# Design review: a minibinder for the beta subunit of a Spirochaetia beta-galactosidase

This site asks a binder to cover hydrophobic side chains while accommodating the acidic groups and polar backbone that lie among them. It belongs to the beta subunit of a beta-galactosidase from Spirochaetia and spans an N-terminal strand, a helical patch of aromatic residues and leucines, and further strands rich in leucine and valine. All structures and outcomes here are a model's predictions, plausible but untested by experiment.

Target sequence: MLLDLLDNLEWYRLLHPKMQTVIDILDRSLPYEDAVGQHRVDNLSYQILTYMTDEQGVMQSAAERQLHVMLEGEELFSLQDDGQPLVVARFTVSSFVLVAKGEVYRHQQVLNTSCAVKKVVFRLPESEL

Starting binder, 63 residues: RKSRLEIEEFSYSQFGNKRYLFVVYEIRDSDAREEFQELLRELLKIEREEGYSIVLLREQGEN

In silico complex, binder last:
């Protein structure tokens, strides 16, 4: 799991061949205006999610490498292993979280007060297209 | 000679069958991009070759 400011995303370009495409999409502000649901631009898949945070949140496993970018709101985001939080982070606007394939995380969890969240999740599979 | 990126934590741990490498770093100078990319390249090599899950966190200067 990698967490950094969105302004530093260019520093991670070597992480995946499609990282430049992610940067280009974000520079065009497409996810900020996109409807909730699945999207595909330049052979890069991403999903727009909206939800309310609560005390429990939601546990998920990453089927492939994923880049989460917070568009609106805030949440607790934690790396989990065998039901234990290894890392707990404040995931707010102007930040991103990179989750590796097979990592288990908890998201949708209240940080301060329950709020509406809008985020984009880019899929970055290990295999090229 | 002078490091523009400082490693605050670099520790290996194991939980069950998974291995983790925890790295916390601080940017000392805005020109640290090349030093960061060298670090990232090294960490990705460890992830690929040794099977570690990398946890990489930037420390803010508030602490």
């Amino acid at each position: 799991m990698l967490l950094d400011l969105l302004d530093n995303l260019e520093w991670y370009r070597l992480l995946h061949p499609k990282m430049q495409t992610v940067i280009d999409i974000l520079d065009r502000s497409l996810p900020y205006e996109d409807a909730v649901g699945q999207h595909r631009v330049d052979n890069l898949s991403y999903q727009i999610l909206t939800y309310m945070t609560d005390e429990q949140g939601v546990m998920q496993s990453a089927a492939e490498r994923q880049l989460h970018v917070m568009l609106e709101g805030e949440e607790l985001f934690s790396l989990q292993d065998d039901g234990q939080p290894l890392v707990v982070a404040r995931f707010t606007v102007s930040s991103f979280v990179l989750v590796a394939k097979g990592e288990v995380y908890r998201h949708q969890q209240v940080l301060n007060t329950s709020c509406a969240v809008k985020k984009v999740v880019f899929r970055l599979p290990e295999s090229e297209l | 000679r002078k490091s523009r990126l400082e490693i605050e934590e670099f520790s290996y741990s194991q939980f069950g069958n998974k291995r983790y490498l925890f790295v916390v770093y601080e940017i000392r100078d805005s020109d640290a991009r090349e030093e960061f990319q060298e670090l990232l390249r090294e960490l990705l090599k460890i992830e690929r070759e040794e099977g570690y899950s990398i946890v990489l966190l930037r420390e803010q200067g508030e602490n």

The starting binder pairs its third strand with the target's N terminus, through backbone hydrogen bonds from Ile54 and Leu56 to target Met1. Its helix lays Phe36, Leu40 and Leu44 across target Trp11, Tyr12, Leu14 and Leu15, while binder Phe15 and Tyr20 rest against target Leu86. Each design is made from, and compared with, the incumbent, meaning the best design so far.

## 1. p.Ala32Leu

With p.Ala32Leu, in the binder's helix, the design is less likely to bind, by the model. Ala32 only grazes target Trp11, and with leucine there the binder cannot be placed reliably. The larger side chain may crowd the edge of the interface, but no dependable contacts are available to confirm this. Alanine stays.

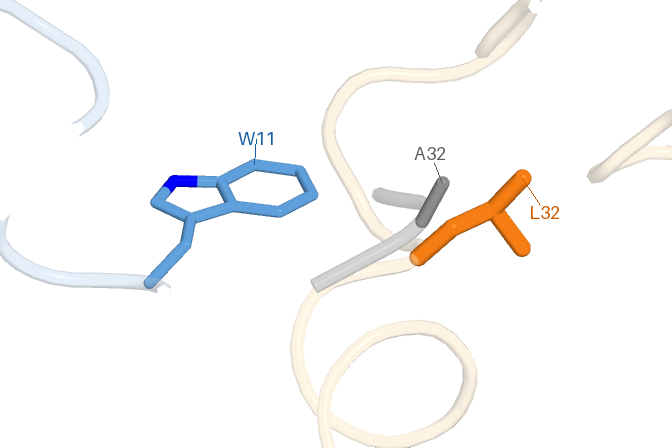
The change p.Ala32Leu beside target Trp11, with the old side chain in gray, the new one in orange and the target in blue. The close-ups each come from a single predicted structure, whose polar contacts are dashed; the discussion ignores those that don't recur across predictions.

## 2. p.Ile54Leu

The third-strand change p.Ile54Leu leaves computed binding about the same. Either residue hydrogen-bonds to target Met1 through the backbone, which probably makes the side chain's branching unimportant. Elsewhere, binder Leu44 gains contact with target Leu14, and binder Glu47 loses its salt bridge to target Arg65. The change is not kept.

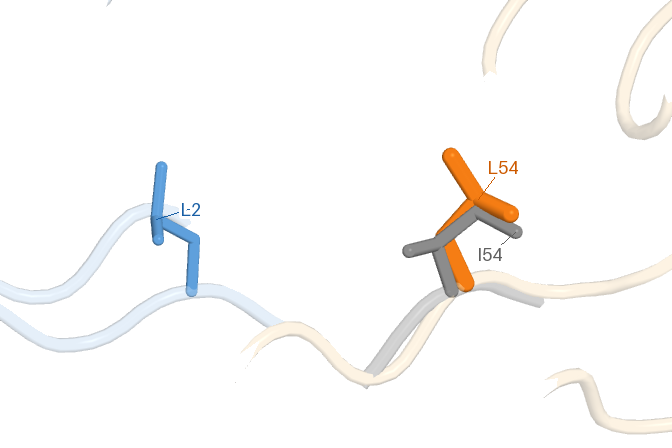
The change p.Ile54Leu, shown with target Leu2.

## 3. p.Ala32Tyr

The design carrying p.Ala32Tyr comes out behind in the prediction. Alanine's glancing contact with target Trp11 gives way to a complex of uncertain geometry. Since an aliphatic and an aromatic replacement both do worse, size is a reasonable suspect at this helix position. The starting design remains the incumbent.

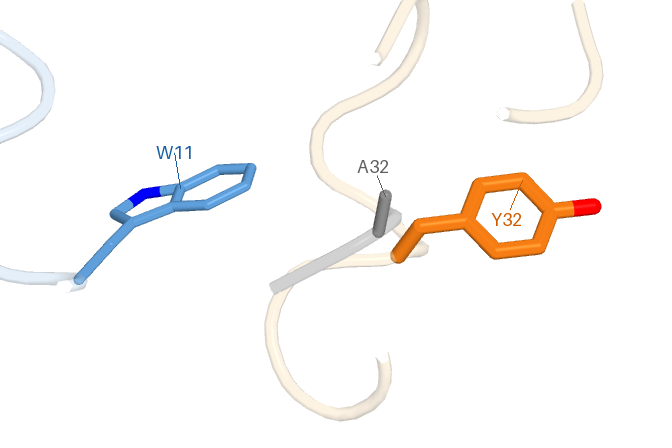
The change p.Ala32Tyr next to target Trp11.

## 4. p.Ala32Tyr and p.Phe36Lys

When p.Ala32Tyr is combined with p.Phe36Lys, one helical turn away, computed binding goes down sharply. In the incumbent, Phe36 lies against target Trp11 and Tyr12; the variant has no trustworthy docked arrangement. Lysine would remove aromatic packing and bring a charge into a hydrophobic patch. The drop exceeds that for p.Ala32Tyr alone, suggesting that the lysine adds damage of its own. Both changes are discarded.

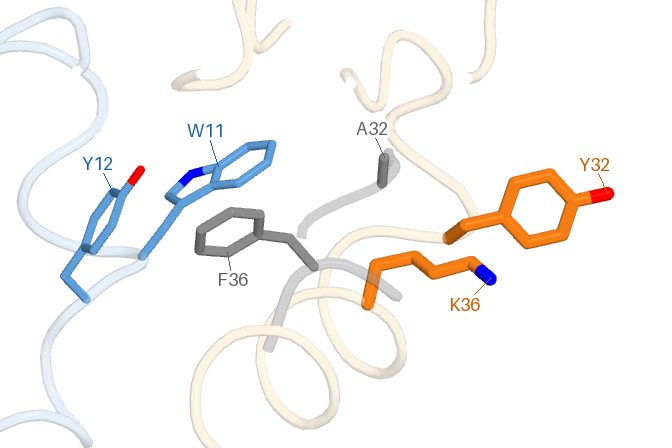
The changes p.Phe36Lys and p.Ala32Tyr, overlaid on the earlier design's pose, with target Trp11 and Tyr12.

## 5. p.Glu9Ala and p.Ile27Val

Together, p.Glu9Ala and p.Ile27Val come out level in the prediction. Binder position 9, in the first strand, has no lasting contact with the target in either form. On the second strand, valine still reaches target Trp11 despite being a carbon shorter. Binder Arg58 gains a backbone hydrogen bond to target Leu3 and contact with Leu5, while the salt bridge from binder Glu47 to target Arg65 disappears. Neither change is retained.

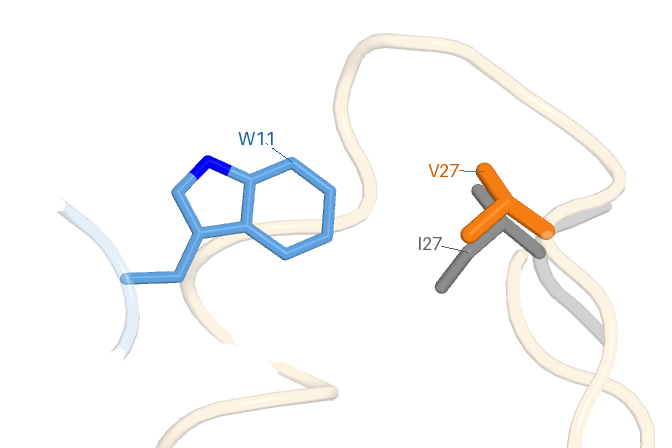
The change p.Ile27Val beside target Trp11.

## 6. p.Arg58Asn

With p.Arg58Asn, in the third strand, the design is far more likely to bind, by the model. Arginine forms a salt bridge with target Asp4. Asparagine instead sits against Asp4 and hydrogen-bonds to it, while its backbone pairs with that of target Leu3.

Nearby binder residues engage too: Leu57 and Glu62 contact target Leu3, and the Gly61 backbone hydrogen-bonds to target Ser95. Binder Tyr20 loses its packing against target Asp81, and binder Glu47 its salt bridge to target Arg65. A plausible reading is that the short amide lets the strand and the following loop settle closer while still giving Asp4 a polar partner. This design becomes the incumbent.

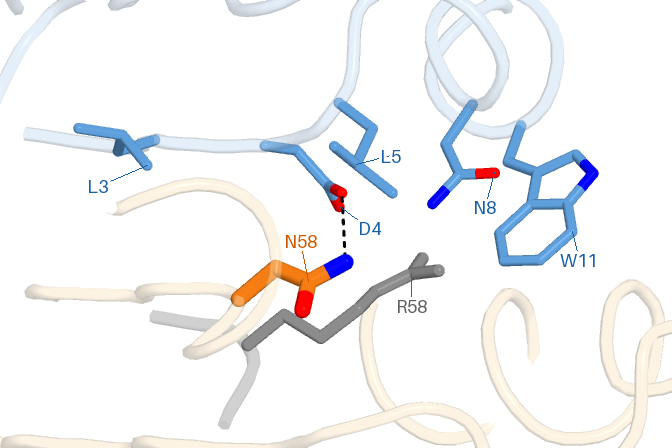
The change p.Arg58Asn among target Leu3, Asp4, Leu5, Asn8 and Trp11.

## 7. p.Gly16Asn and p.Gln37Glu

Computed binding holds steady with p.Gly16Asn and p.Gln37Glu. Gly16, in a binder loop, has no consistent partner, whereas asparagine hydrogen-bonds to target Asp81 and touches Asp82. In the helix, Gln37 only skims target Glu10, Trp11 and Leu14, and glutamate skims Trp11 and Leu14. The new hydrogen bond may do little more than replace one to water. The incumbent is unchanged.

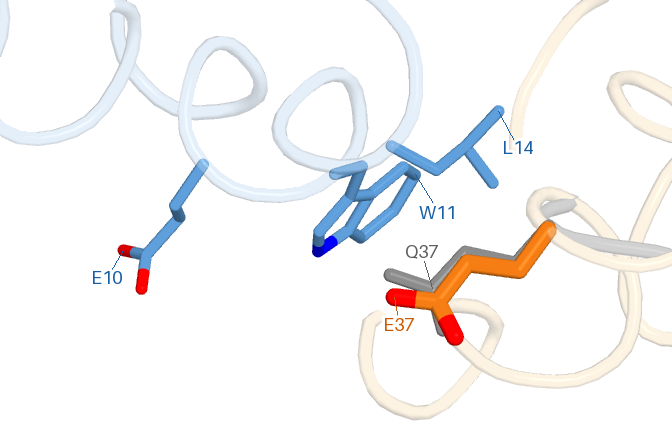
The change p.Gln37Glu with target Glu10, Trp11 and Leu14.

## 8. p.Phe36Pro and p.Asn58Leu

The pair p.Phe36Pro and p.Asn58Leu comes out far behind in the prediction. The incumbent's Phe36 covers target Trp11 and Tyr12, and its Asn58 engages target Leu3 and Asp4, but the variant yields no credible complex. Proline removes the aromatic ring and tends to break helices, and leucine's side chain cannot hydrogen-bond to aspartate. Either or both could be responsible, and neither is kept.

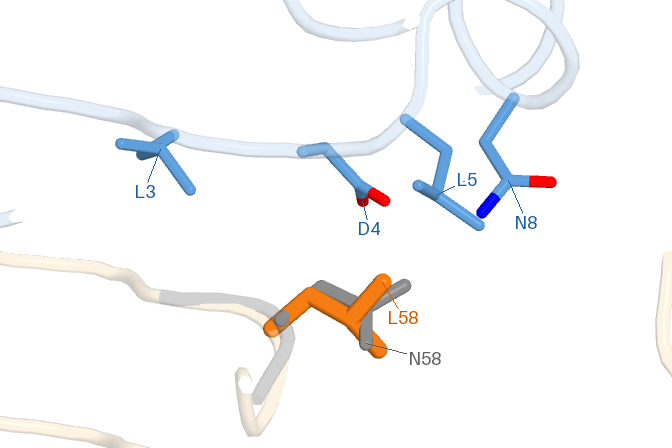
The change p.Asn58Leu with target Leu3, Asp4, Leu5 and Asn8.

## 9. p.Tyr20Lys

Computed binding goes down with p.Tyr20Lys, on the second strand. Tyrosine hydrogen-bonds to target Asp81 and leans on Leu86. Lysine keeps the Leu86 contact but exchanges the hydrogen bond for a salt bridge to target Glu103. A rigid ring with a polar tip seems to suit this mixed surface better than a flexible charged chain, so tyrosine stays.

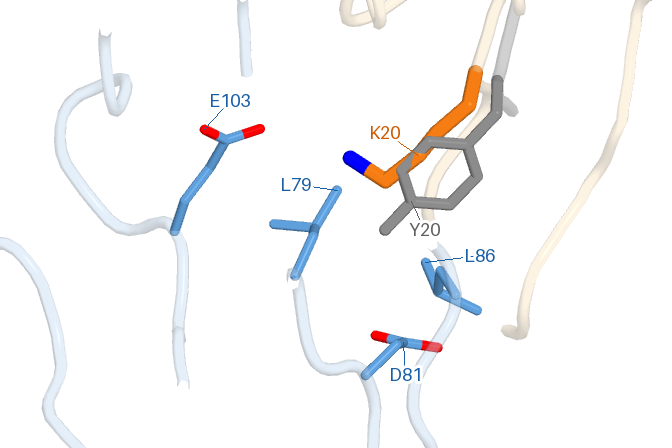
The change p.Tyr20Lys among target Leu79, Asp81, Leu86 and Glu103.

## 10. p.Arg33Lys

The helix change p.Arg33Lys leaves the design about as likely to bind, by the model. Both residues form a salt bridge with target Glu10 and lie against Trp11, so they appear to do the same job. Lysine avoids arginine's close approach to the like charge of target Arg13, with no evident benefit. Arginine is retained.

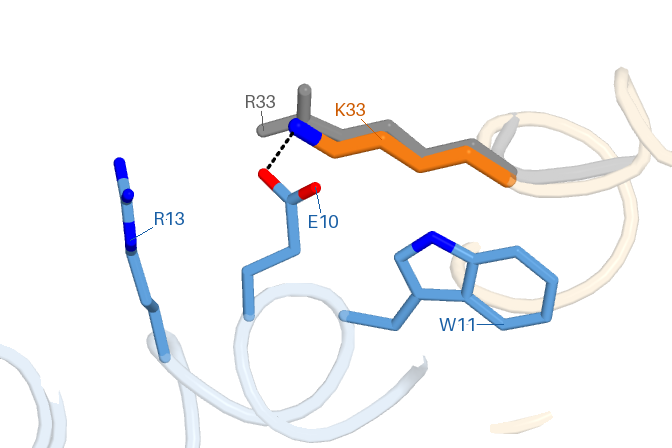
The change p.Arg33Lys near target Glu10, Trp11 and Arg13.

## 11. p.Lys18Gln and p.Leu56Pro

With p.Lys18Gln and p.Leu56Pro, computed binding falls steeply. Lys18, on the second strand, hardly reaches target Asp81, whereas Leu56 pairs its backbone with target Met1 and Leu3 and rests on Leu2. The model finds no reliable placement for the variant. Proline lacks the amide hydrogen used in strand pairing, making it the likelier cause, although the changes are not tested separately. Both are dropped.

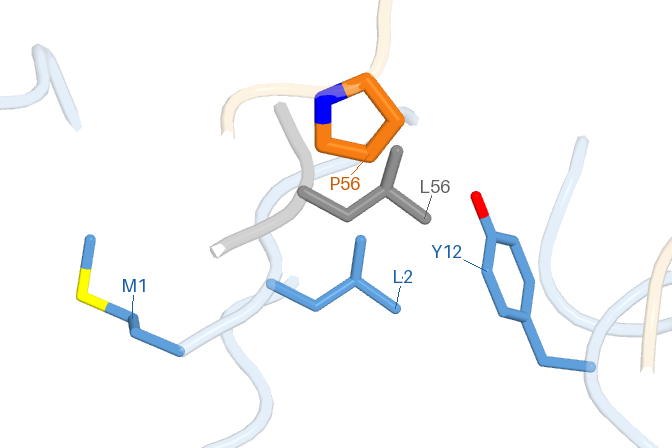
The change p.Leu56Pro with target Met1, Leu2 and Tyr12.

## 12. p.Arg33Lys and p.Glu62Leu

Combining p.Arg33Lys with p.Glu62Leu makes no appreciable difference to predicted binding. Lysine preserves the contacts with target Glu10 and Trp11, and this time remains close to Arg13. In the binder's C-terminal loop, leucine keeps glutamate's contact with target Leu3 but loses the one with Ala89. The more hydrophobic side chain brings no apparent reward, and the incumbent stands.

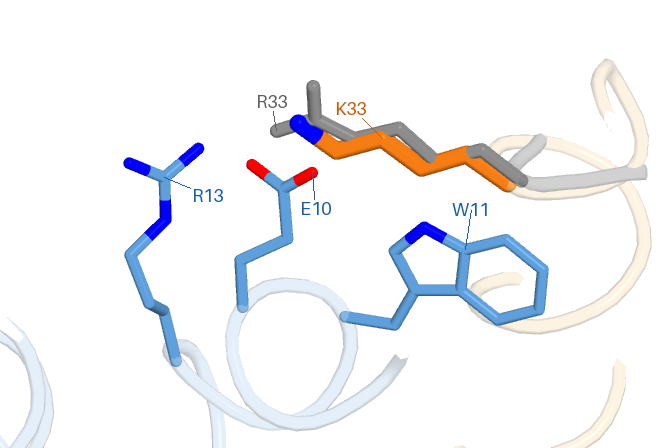
The change p.Arg33Lys, drawn with target Glu10, Trp11 and Arg13.

## 13. p.Leu57Ile and p.Glu62Leu

The design with p.Leu57Ile and p.Glu62Leu roughly ties with the incumbent in the prediction. On the third strand, isoleucine touches target Leu3 and Val87 just as leucine does. Binder position 62 likewise keeps its contacts with target Leu3 and Ala89. Unchanged partners fit the unchanged outcome, and this design is set aside.

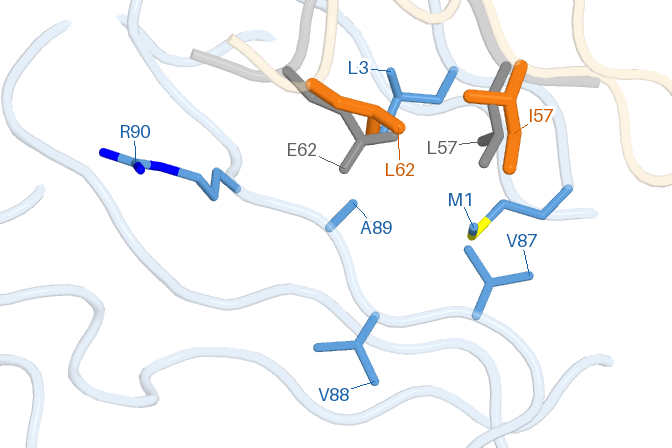
The changes p.Glu62Leu and p.Leu57Ile with target Met1, Leu3, Val87, Val88, Ala89 and Arg90.

## 14. p.Lys18His and p.Tyr25Phe

The second-strand changes p.Lys18His and p.Tyr25Phe leave computed binding roughly where it is. Histidine turns a faint contact with target Asp81 into a hydrogen bond. Phenylalanine, lacking the hydroxyl, loses the hydrogen bond to target Asp4 and only brushes Asp4 and Tyr12. Binder Leu57 also loses contact with target Leu3. The gain and losses may cancel, or each may be small. Neither change is carried forward.

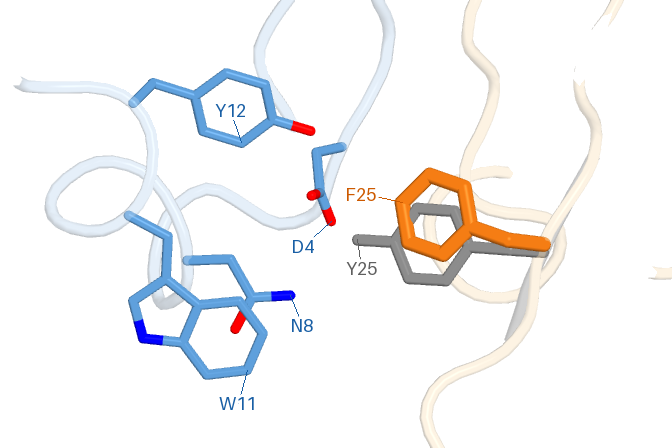
The change p.Tyr25Phe with target Asp4, Asn8, Trp11 and Tyr12.

## 15. p.Leu57Ile and p.Gly61Ala

With p.Leu57Ile and p.Gly61Ala, the design comes out ahead in the prediction. Isoleucine keeps the contact with target Leu3 but gives up Val87. In the loop, glycine's backbone hydrogen bond to target Ser95 is replaced by alanine nestling against target Leu3, Asp4 and Leu5. Binder Glu62 also gains a hydrogen bond to the backbone of target Arg90.

The added methyl group may fill space and restrain the loop. The level result for isoleucine in design 13 fits that idea, but neither change is tried alone, so the gain belongs to the pair. Both enter the new incumbent.

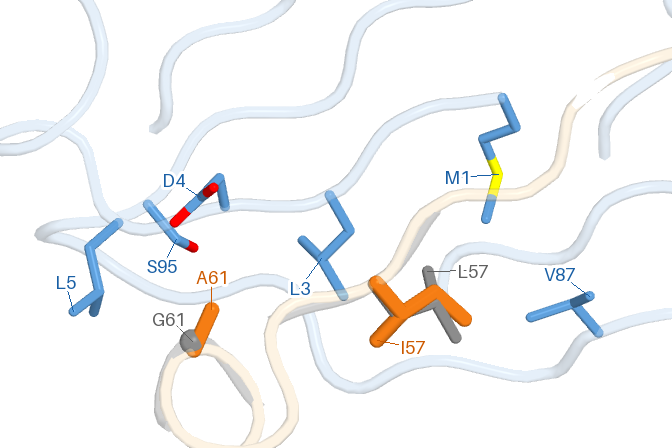
The changes p.Gly61Ala and p.Leu57Ile with target Met1, Leu3, Asp4, Leu5, Val87 and Ser95.

## 16. p.Ser30Pro and p.Gln37Glu

By the model, p.Ser30Pro and p.Gln37Glu make binding about as likely as before. Serine and proline both just graze target Trp11, and proline is probably tolerated because this position is in a loop. At helix position 37, a hydrogen bond to the backbone of target Trp11 is traded for contact with target Leu14, which binder Arg41 now touches too. The changes are not adopted.

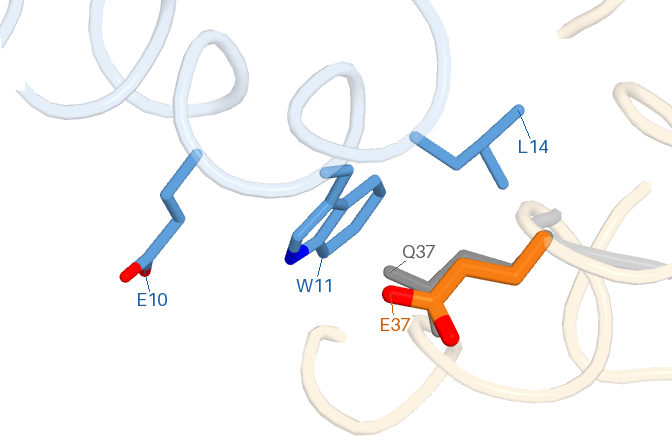
The change p.Gln37Glu beside target Glu10, Trp11 and Leu14.

## 17. p.Gly16Asn and p.Arg33Lys

The combination of p.Gly16Asn and p.Arg33Lys comes out even in the prediction. Asparagine gives the previously unengaged loop position a hydrogen bond to target Asp81. In this incumbent Arg33 only lies against target Trp11, and lysine adds a salt bridge to Glu10. These extra polar contacts bring no clear gain, perhaps because water competes for them, and the incumbent stays.

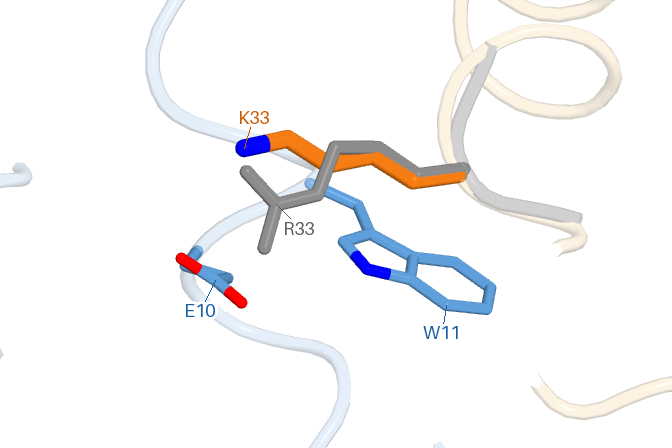
The change p.Arg33Lys with target Glu10 and Trp11.

## The resulting binder

The best overall is design 15, which carries p.Leu57Ile, p.Arg58Asn and p.Gly61Ala. By the model it is far more likely to bind than the starting design, and its interface is predicted with confidence.

Final sequence: RKSRLEIEEFSYSQFGNKRYLFVVYEIRDSDAREEFQELLRELLKIEREEGYSIVLINEQAEN

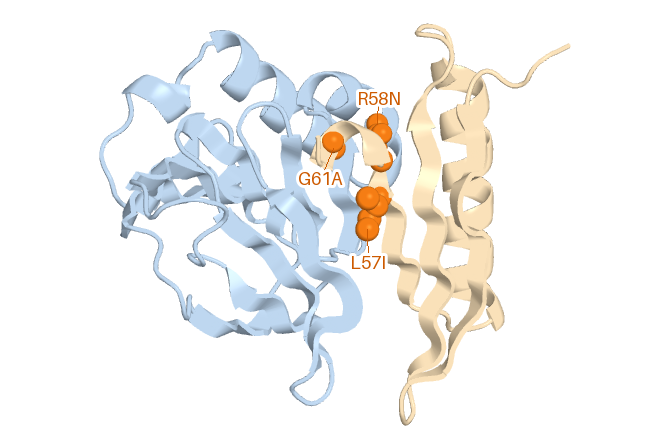
The whole final complex, with the target in pale blue, the binder in pale orange and the side chains that differ from the start as orange spheres.

## What this target wants from a binder

The predictions favor a binder strand paired closely with the target's N terminus. Binder positions 54, 56 and 58 supply backbone hydrogen bonds to target Met1 and Leu3, while aliphatic side chains at 56 and 57 cover target Leu2 and Leu3. Position 58 does best with a short polar partner for target Asp4, asparagine rather than arginine. Alanine at 61, together with isoleucine at 57, extends the packing to target Leu5.

The favored design also covers the target's helical patch with an aromatic residue at binder position 36, leucines at 40 and 44, and a branched hydrophobic residue at 27. Binder Phe15 and Phe22 meet target Leu86 and Val87, and tyrosine at 20 serves both target Leu86 and Asp81. Binder positions 15, 22, 40 and 44 are never varied, so their roles rest on modelled contacts alone. Arginine and lysine do about equally well at 33.

The predictions argue against bulky residues at binder position 32 and lysine at 20 or 36. Proline at 36 or 56 is also best avoided, though that evidence comes from paired changes. Additional polar contacts with target Asp81 or Glu10 bring no clear predicted benefit in the combinations tried.